Biochemist: The target is a RidA family protein from Pseudomonadota: MTMPIPSNPPTVSPPVGAYSHVVQVKAGSDLFYIAGQVGLTPEGVLPASLEEQAEQAFANIARILTAEGMTAANLVKLNLYIVMGHPAATVRAARIKALGADIKAASTLVYVPQLVEPKYLVEVEAVAAR

The starting binder is an antibody Fv: VH: QVQLVQSGAEVKKPGASVKVSCKASGYTFTSLDSHWVRQAPGQGLEWMGEIQTYFDFTNYNEKFKSRVTMTRDTSTSTVYMELSSLRSEDTAVYYCARDDYATGQYLWGQGTTVTVSS VL: DIQMTQSPSSLSASVGDRVTITCRASQGISSALAWYQQKPGKAPKLLIYSADILATGVPSRFSGSGSGTDFTFTISSLQPEDIATYYCQQFSRYPFTFGQGTKLEIK

Here is the predicted structure of the unmutated complex.
Amino acid sequence: MTMPIPSNPPTVSPPVGAYSHVVQVKAGSDLFYIAGQVGLTPEGVLPASLEEQAEQAFANIARILTAEGMTAANLVKLNLYIVMGHPAATVRAARIKALGADIKAASTLVYVPQLVEPKYLVEVEAVAAR
Amino acid sequence: QVQLVQSGAEVKKPGASVKVSCKASGYTFTSLDSHWVRQAPGQGLEWMGEIQTYFDFTNYNEKFKSRVTMTRDTSTSTVYMELSSLRSEDTAVYYCARDDYATGQYLWGQGTTVTVSS
Amino acid sequence: DIQMTQSPSSLSASVGDRVTITCRASQGISSALAWYQQKPGKAPKLLIYSADILATGVPSRFSGSGSGTDFTFTISSLQPEDIATYYCQQFSRYPFTFGQGTKLEIK
């Protein structure tokens, strides 16, 4: 099992959050591309609030990692998409609760006008490796 | 380490406007959200609004929406809060704060005292 | 708007005492709650976020708990430097709102 290798080159200002500037995946690793997860429960229920949707979306990432024999430590990249007008702080807190405070994945967070359905407030996609 | 440095104290007359600046120093300005919170003398904390600096998108507390404008200048890593039509009850310390992703909450500026008096 | 009600408004305790402050939200906020310490003349300082996660560099005597509408902040053994006003804040929905504050004094 080959774990991803996070680093922060000193030529770039330090990260201001729980992420790494770079995550190296060594040759011979298995790569897992995880489709965007919205806040749907395994039963197909969508919670109404942003916080509940975000917690569920990250929990879905965690469940997919577990199903593939991995943990949050195997994450290489996270992409977070939040509908404009909703607090990013809520989504970041949900990430920490679901995946832990010590996440080293490279990370991108952007605001979008709308996801594919207006009721979806947040979507998370990921890359993992082992 | 990130520091938020705010502009100096202001004394204004009723009906005037005030524009407070908040500059990130020590690091590249990477926060997605900048918030403004005020505190009247002897009172609690009151959230005024935020500016999401990447999109120049604002969310104002309805209480201030008709009088407040938040803007940014990405070239100088500075955000601004302007409050117009000042009244004596606007006398307060005004704080800027930024989302610190690692801690999940605000990094705070030192505060700017605004005094509104005749 | 979600109103945040802190209890008590003020509190006197002795060094070494266990101190408990509560915060109640008018609507469910899950765990989107932070606790701040503010000393006179200073900006607030984040102590706890997401209801129960200790911020970096904050002493372990501080803790938080709760979910939904009822939240508790605890200092396990009060120290002289803990004299301050403490605020809870919800960040679940706009506008973000603070509790009215709890002033903590040493007997």

How does it sit?

Structural biologist: All structures and binding effects here are computed, and none has been tested experimentally. Numbering is sequential along each chain; H: and L: mark the antibody's heavy and light chains, and target residues have no prefix.

The heavy chain meets Met84, Arg92 and Tyr111. The light chain covers the Pro87 loop and the following helix, with polar contacts to Glu51, Glu55 and Lys97.

Biochemist: What does H:F55K + H:Y101K do?

Structural biologist: H:Phe55 rests against Met84 and Tyr111, and H:Tyr101 against Arg92. With both changed to lysine, predicted affinity decreases. The mutant has no reliable pose. Losing the rings or adding positive charge near Arg92 could be responsible.

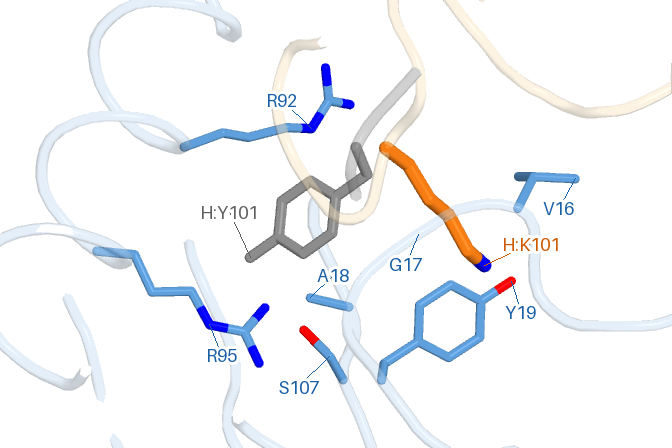
H:Y101K is overlaid on the earlier pose near Tyr19, Arg92 and Arg95, with the old side chain gray, the new orange and target residues blue. The close-ups each come from a single predicted structure, whose polar contacts are dashed; the text follows the consensus of the predictions, so the two can differ.

Biochemist: And H:D99Q?

Structural biologist: H:Asp99 forms a salt bridge with Arg92. Glutamine lowers predicted affinity, so the starting design remains the running best. The new contacts are uncertain, but a neutral amide cannot supply that charge pairing.

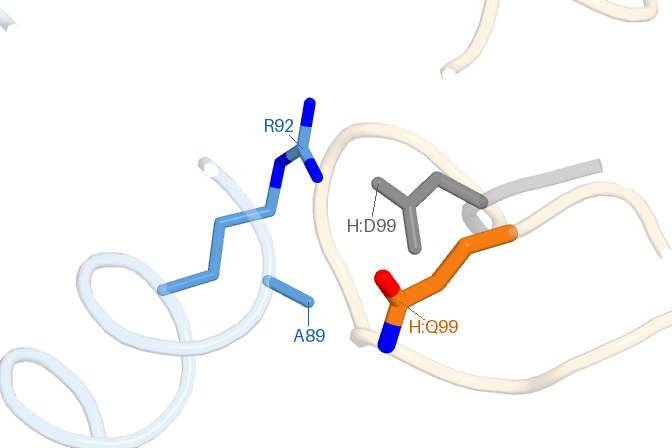
H:D99Q is shown with Ala89 and Arg92.

Biochemist: What about H:A102D?

Structural biologist: H:Ala102 lies against Gly17. Predicted affinity increases, making this mutant the running best. The aspartate only grazes Tyr19, while contacts of H:Leu32 with Leu109, L:Ser30 with Glu51 and L:Tyr94 with Gly85 disappear. These changes don't explain the gain.

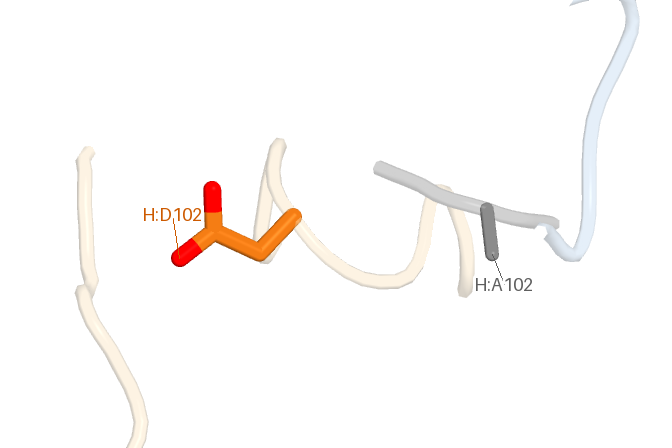
H:A102D is shown in the new pose, with no target residue close enough to draw.

Biochemist: How does H:Y101F + L:S31V fare?

Structural biologist: In the running best, H:Tyr101 leans on Arg92 and hydrogen-bonds to Ser107, while L:Ser31 brushes Ala93 and Lys97. Predicted affinity decreases sharply, and no dependable pose emerges. Both mutations remove a hydroxyl, so lost hydrogen bonding is plausible, but their effects can't be separated.

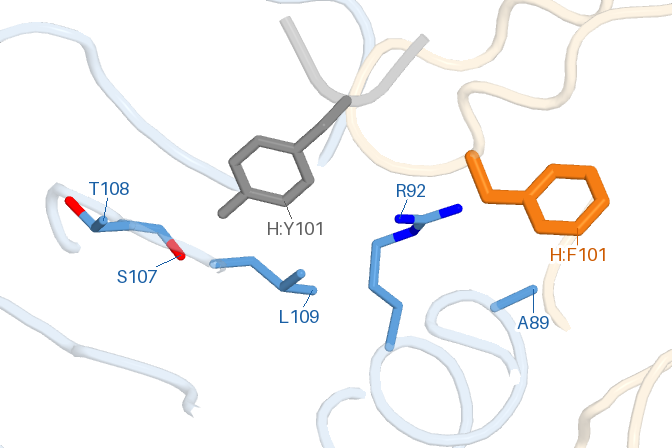
H:Y101F is overlaid on the earlier pose near Ala89, Arg92 and Ser107.

Biochemist: What happens with L:F96L?

Structural biologist: L:Phe96 sits against Pro87. Leucine brings a large decrease in predicted affinity. Its placement is unresolved, but aromatic faces stack well on proline, and a smaller, branched side chain probably can't substitute.

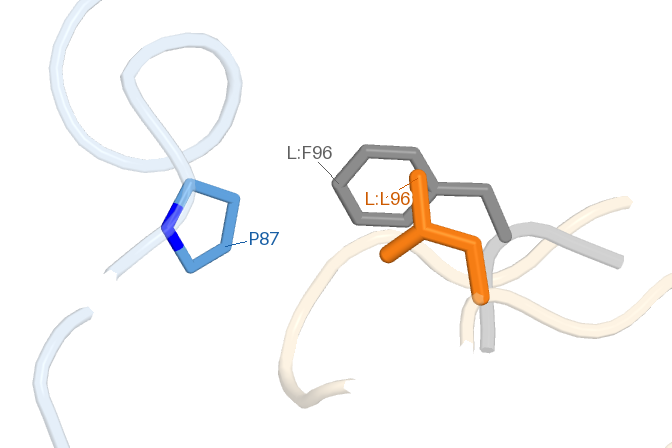
L:F96L is shown with Pro87.

Biochemist: And L:T56I?

Structural biologist: L:Thr56, in CDR-L2, just reaches Val16. Predicted affinity falls steeply. Isoleucine makes no consistent target contact, and losing so faint a touch doesn't account for the size of the effect.

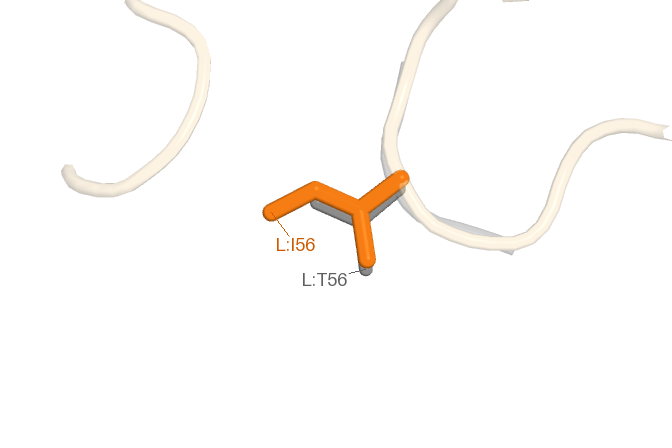
L:T56I is shown in the new pose, with no target residue within drawing range.

Biochemist: What does H:T103I do?

Structural biologist: H:Thr103, in CDR-H3, skims Val16, Gly17 and Tyr19. The mutation decreases predicted affinity. Isoleucine finds no stable partner, and L:Ser92 loses its hydrogen bond to Glu51, suggesting a shift in how the antibody sits.

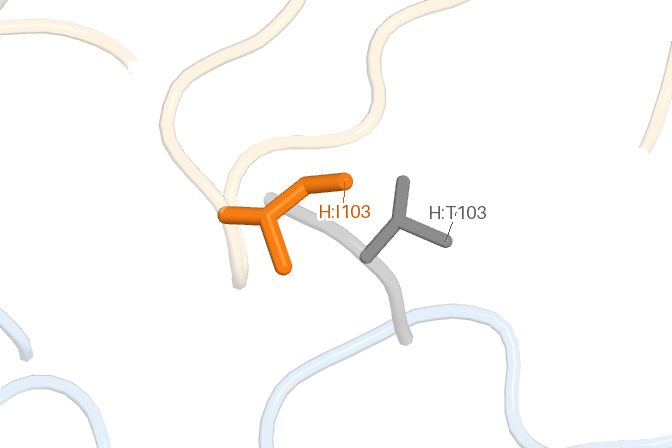
H:T103I is shown in the new pose, without any target residue near enough to include.

Biochemist: How about L:F91V?

Structural biologist: L:Phe91 covers Ala89 and Ala93 on the helix, and its backbone hydrogen-bonds to Thr90. Predicted affinity is much lower with valine, and the pose is uncertain. Valine is probably too short to cover the surface those small alanines present.

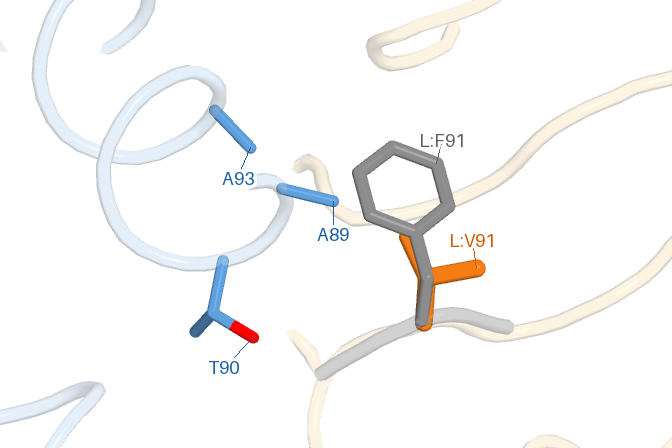
L:F91V is overlaid on the earlier pose beside Ala89, Thr90 and Ala93.

Biochemist: And H:F57H + L:Y49P?

Structural biologist: H:Phe57 contacts Met84 and Gly85, while the framework residue L:Tyr49 hydrogen-bonds to Arg92. Together the mutations greatly decrease predicted affinity, leaving no trustworthy pose. Histidine may be too polar for Met84, and proline removes the hydroxyl and could distort the framework. Either might matter.

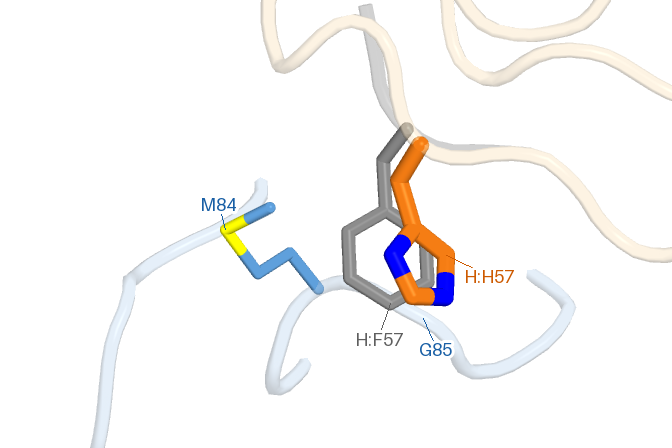
H:F57H is shown with Met84 and Gly85.

Biochemist: What about H:F57L?

Structural biologist: This replaces the same ring over Met84 and Gly85, and predicted affinity decreases. Leucine retains only Met84. L:Ser31 gains a hydrogen bond to Glu51, but H:Asp33 loses its bond to Tyr111, and H:Gln52 its bonds to the Gly85 and His86 backbone. The ring may help position those heavy-chain neighbors.

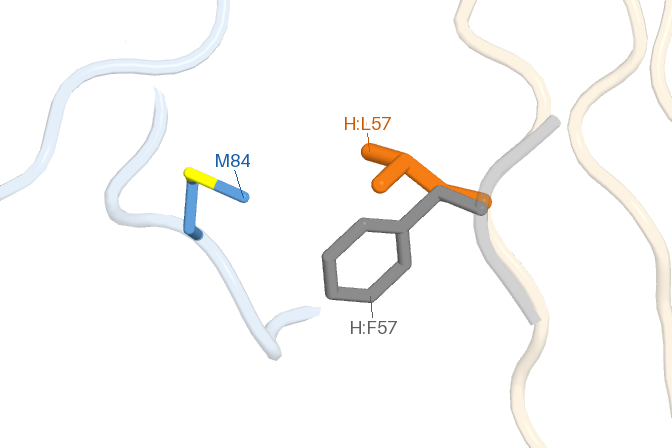
H:F57L is shown in the new pose beside Met84.

Biochemist: How does L:Y94F fare?

Structural biologist: L:Tyr94, in CDR-L3, rests on Pro87. Removing its hydroxyl increases predicted affinity, and the mutation joins H:A102D in the running best. Phenylalanine spans Gly85, His86 and Pro87. L:Ser31 and L:Ala32 gain contacts with Glu51, although L:Ser92 loses its bond there and H:Phe55 leaves Met84. The less polar ring seems to settle better against this loop.

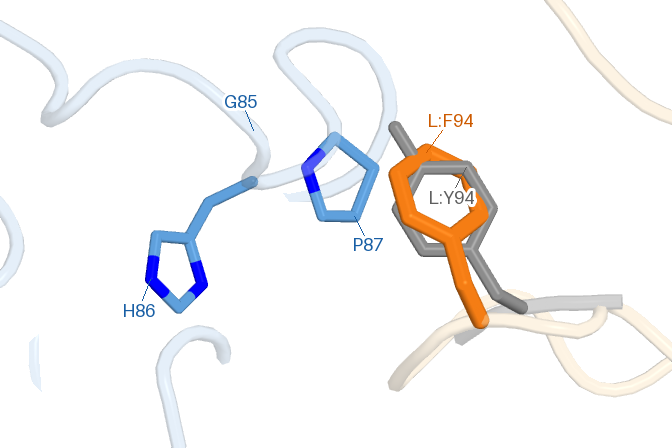
L:Y94F is shown with Gly85, His86 and Pro87.

Biochemist: What happens with H:D33E + H:D99E?

Structural biologist: H:Asp33 touches and hydrogen-bonds to Tyr111, while H:Asp99 now only grazes Ala89. Predicted affinity increases, so both mutations enter the running best. Each glutamate forms a salt bridge with Arg92. H:Glu33 keeps the Tyr111 bond, and H:Glu99 hydrogen-bonds to the Ala89 backbone, while H:Tyr101 comes off Arg92. An extra methylene probably lets each acid reach the arginine, though neither mutation can be credited alone.

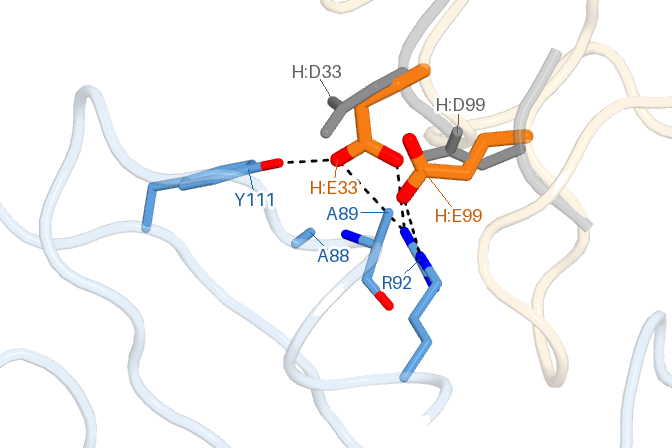
H:D33E + H:D99E is shown with Ala88, Ala89, Arg92 and Tyr111.

Biochemist: And H:Q52D + H:Y101F?

Structural biologist: H:Gln52 lies against Tyr111. H:Tyr101 now covers Val16, Gly17 and Tyr19 and hydrogen-bonds to Ser107. This pair lowers predicted affinity. The aspartate hardly reaches Tyr111, and the phenylalanine moves to Ala93. H:Glu33 loses its Tyr111 bond and H:Glu99 its Ala89 contacts. The tyrosine hydroxyl may anchor CDR-H3, but shortening and charging H:Gln52 could also contribute.

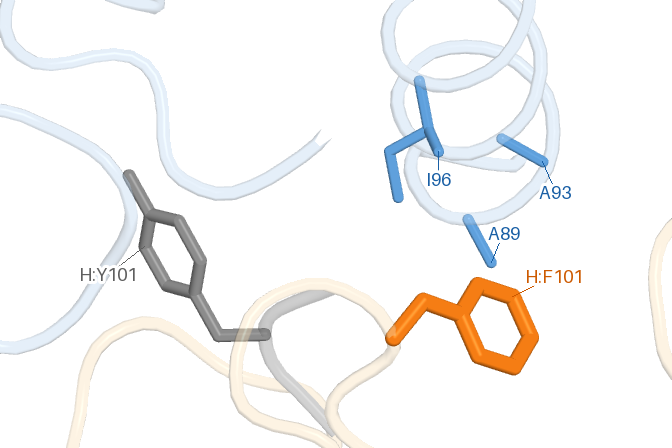
H:Y101F is shown in the new pose with Ala89, Ala93 and Ile96.

Biochemist: What does H:T28L + H:E99R do?

Structural biologist: H:Thr28 touches Val16, while H:Glu99 engages Ala89 and pairs with Arg92. There is a large decrease in predicted affinity, and the mutant can't be placed reliably. Repulsion between the new arginine and Arg92 is a likely cause, although the leucine's contribution is unknown.

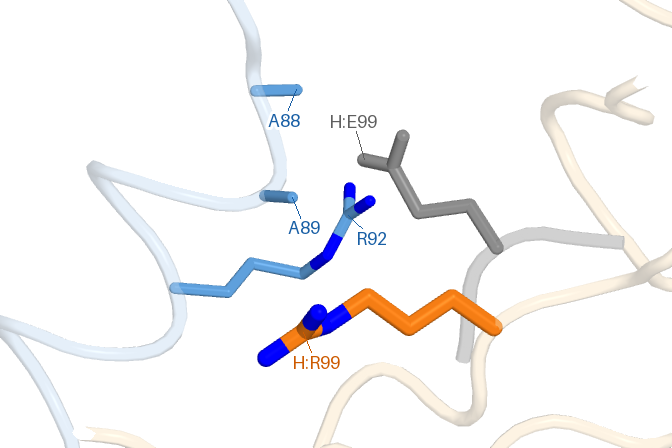
H:E99R is shown with Ala88, Ala89 and Arg92.

Biochemist: Which design comes out best overall?

Structural biologist: The one carrying H:D33E + H:D99E + H:A102D + L:Y94F: VH: QVQLVQSGAEVKKPGASVKVSCKASGYTFTSLESHWVRQAPGQGLEWMGEIQTYFDFTNYNEKFKSRVTMTRDTSTSTVYMELSSLRSEDTAVYYCAREDYDTGQYLWGQGTTVTVSS VL: DIQMTQSPSSLSASVGDRVTITCRASQGISSALAWYQQKPGKAPKLLIYSADILATGVPSRFSGSGSGTDFTFTISSLQPEDIATYYCQQFSRFPFTFGQGTKLEIK

Its predicted affinity is far higher than the starting design's, and its interface is modeled with confidence. Here H:Asp102 forms a salt bridge with Arg95 and hydrogen-bonds to the Ala18 backbone, contacts absent when that mutation first appears.

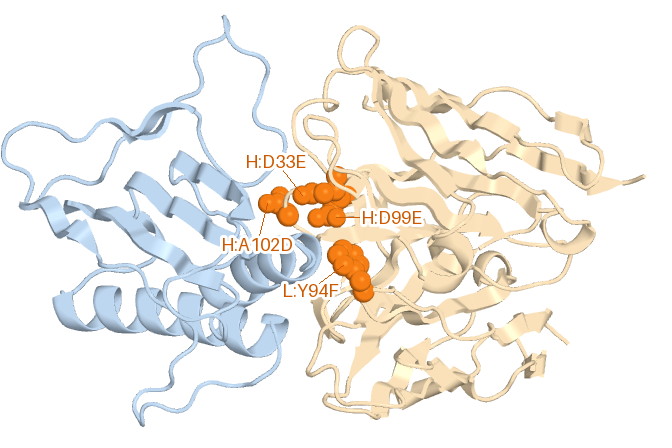
The whole final complex shows the target in pale blue and the binder in pale orange, with side chains that differ from the start as orange spheres.

Biochemist: So what does this target want from a binder?

Structural biologist: The predictions favor acids that reach the helix's arginines: H:Glu33 and H:Glu99 together for Arg92, and H:Asp102 for Arg95. They also favor aromatic rings on the neighboring surface, with H:Phe57 on Met84, L:Phe94 and L:Phe96 around Pro87, and L:Phe91 over Ala89 and Ala93. H:Tyr101, H:Gln52 and L:Ser31 look worth keeping for Ser107, Tyr111 and Glu51, respectively, though that evidence comes from paired mutations.

They disfavor neutral or positive replacements for the acid facing Arg92, smaller aliphatic side chains in place of H:Phe57, L:Phe91 or L:Phe96, and isoleucine at H:Thr103 or L:Thr56, however lightly those threonines touch the target.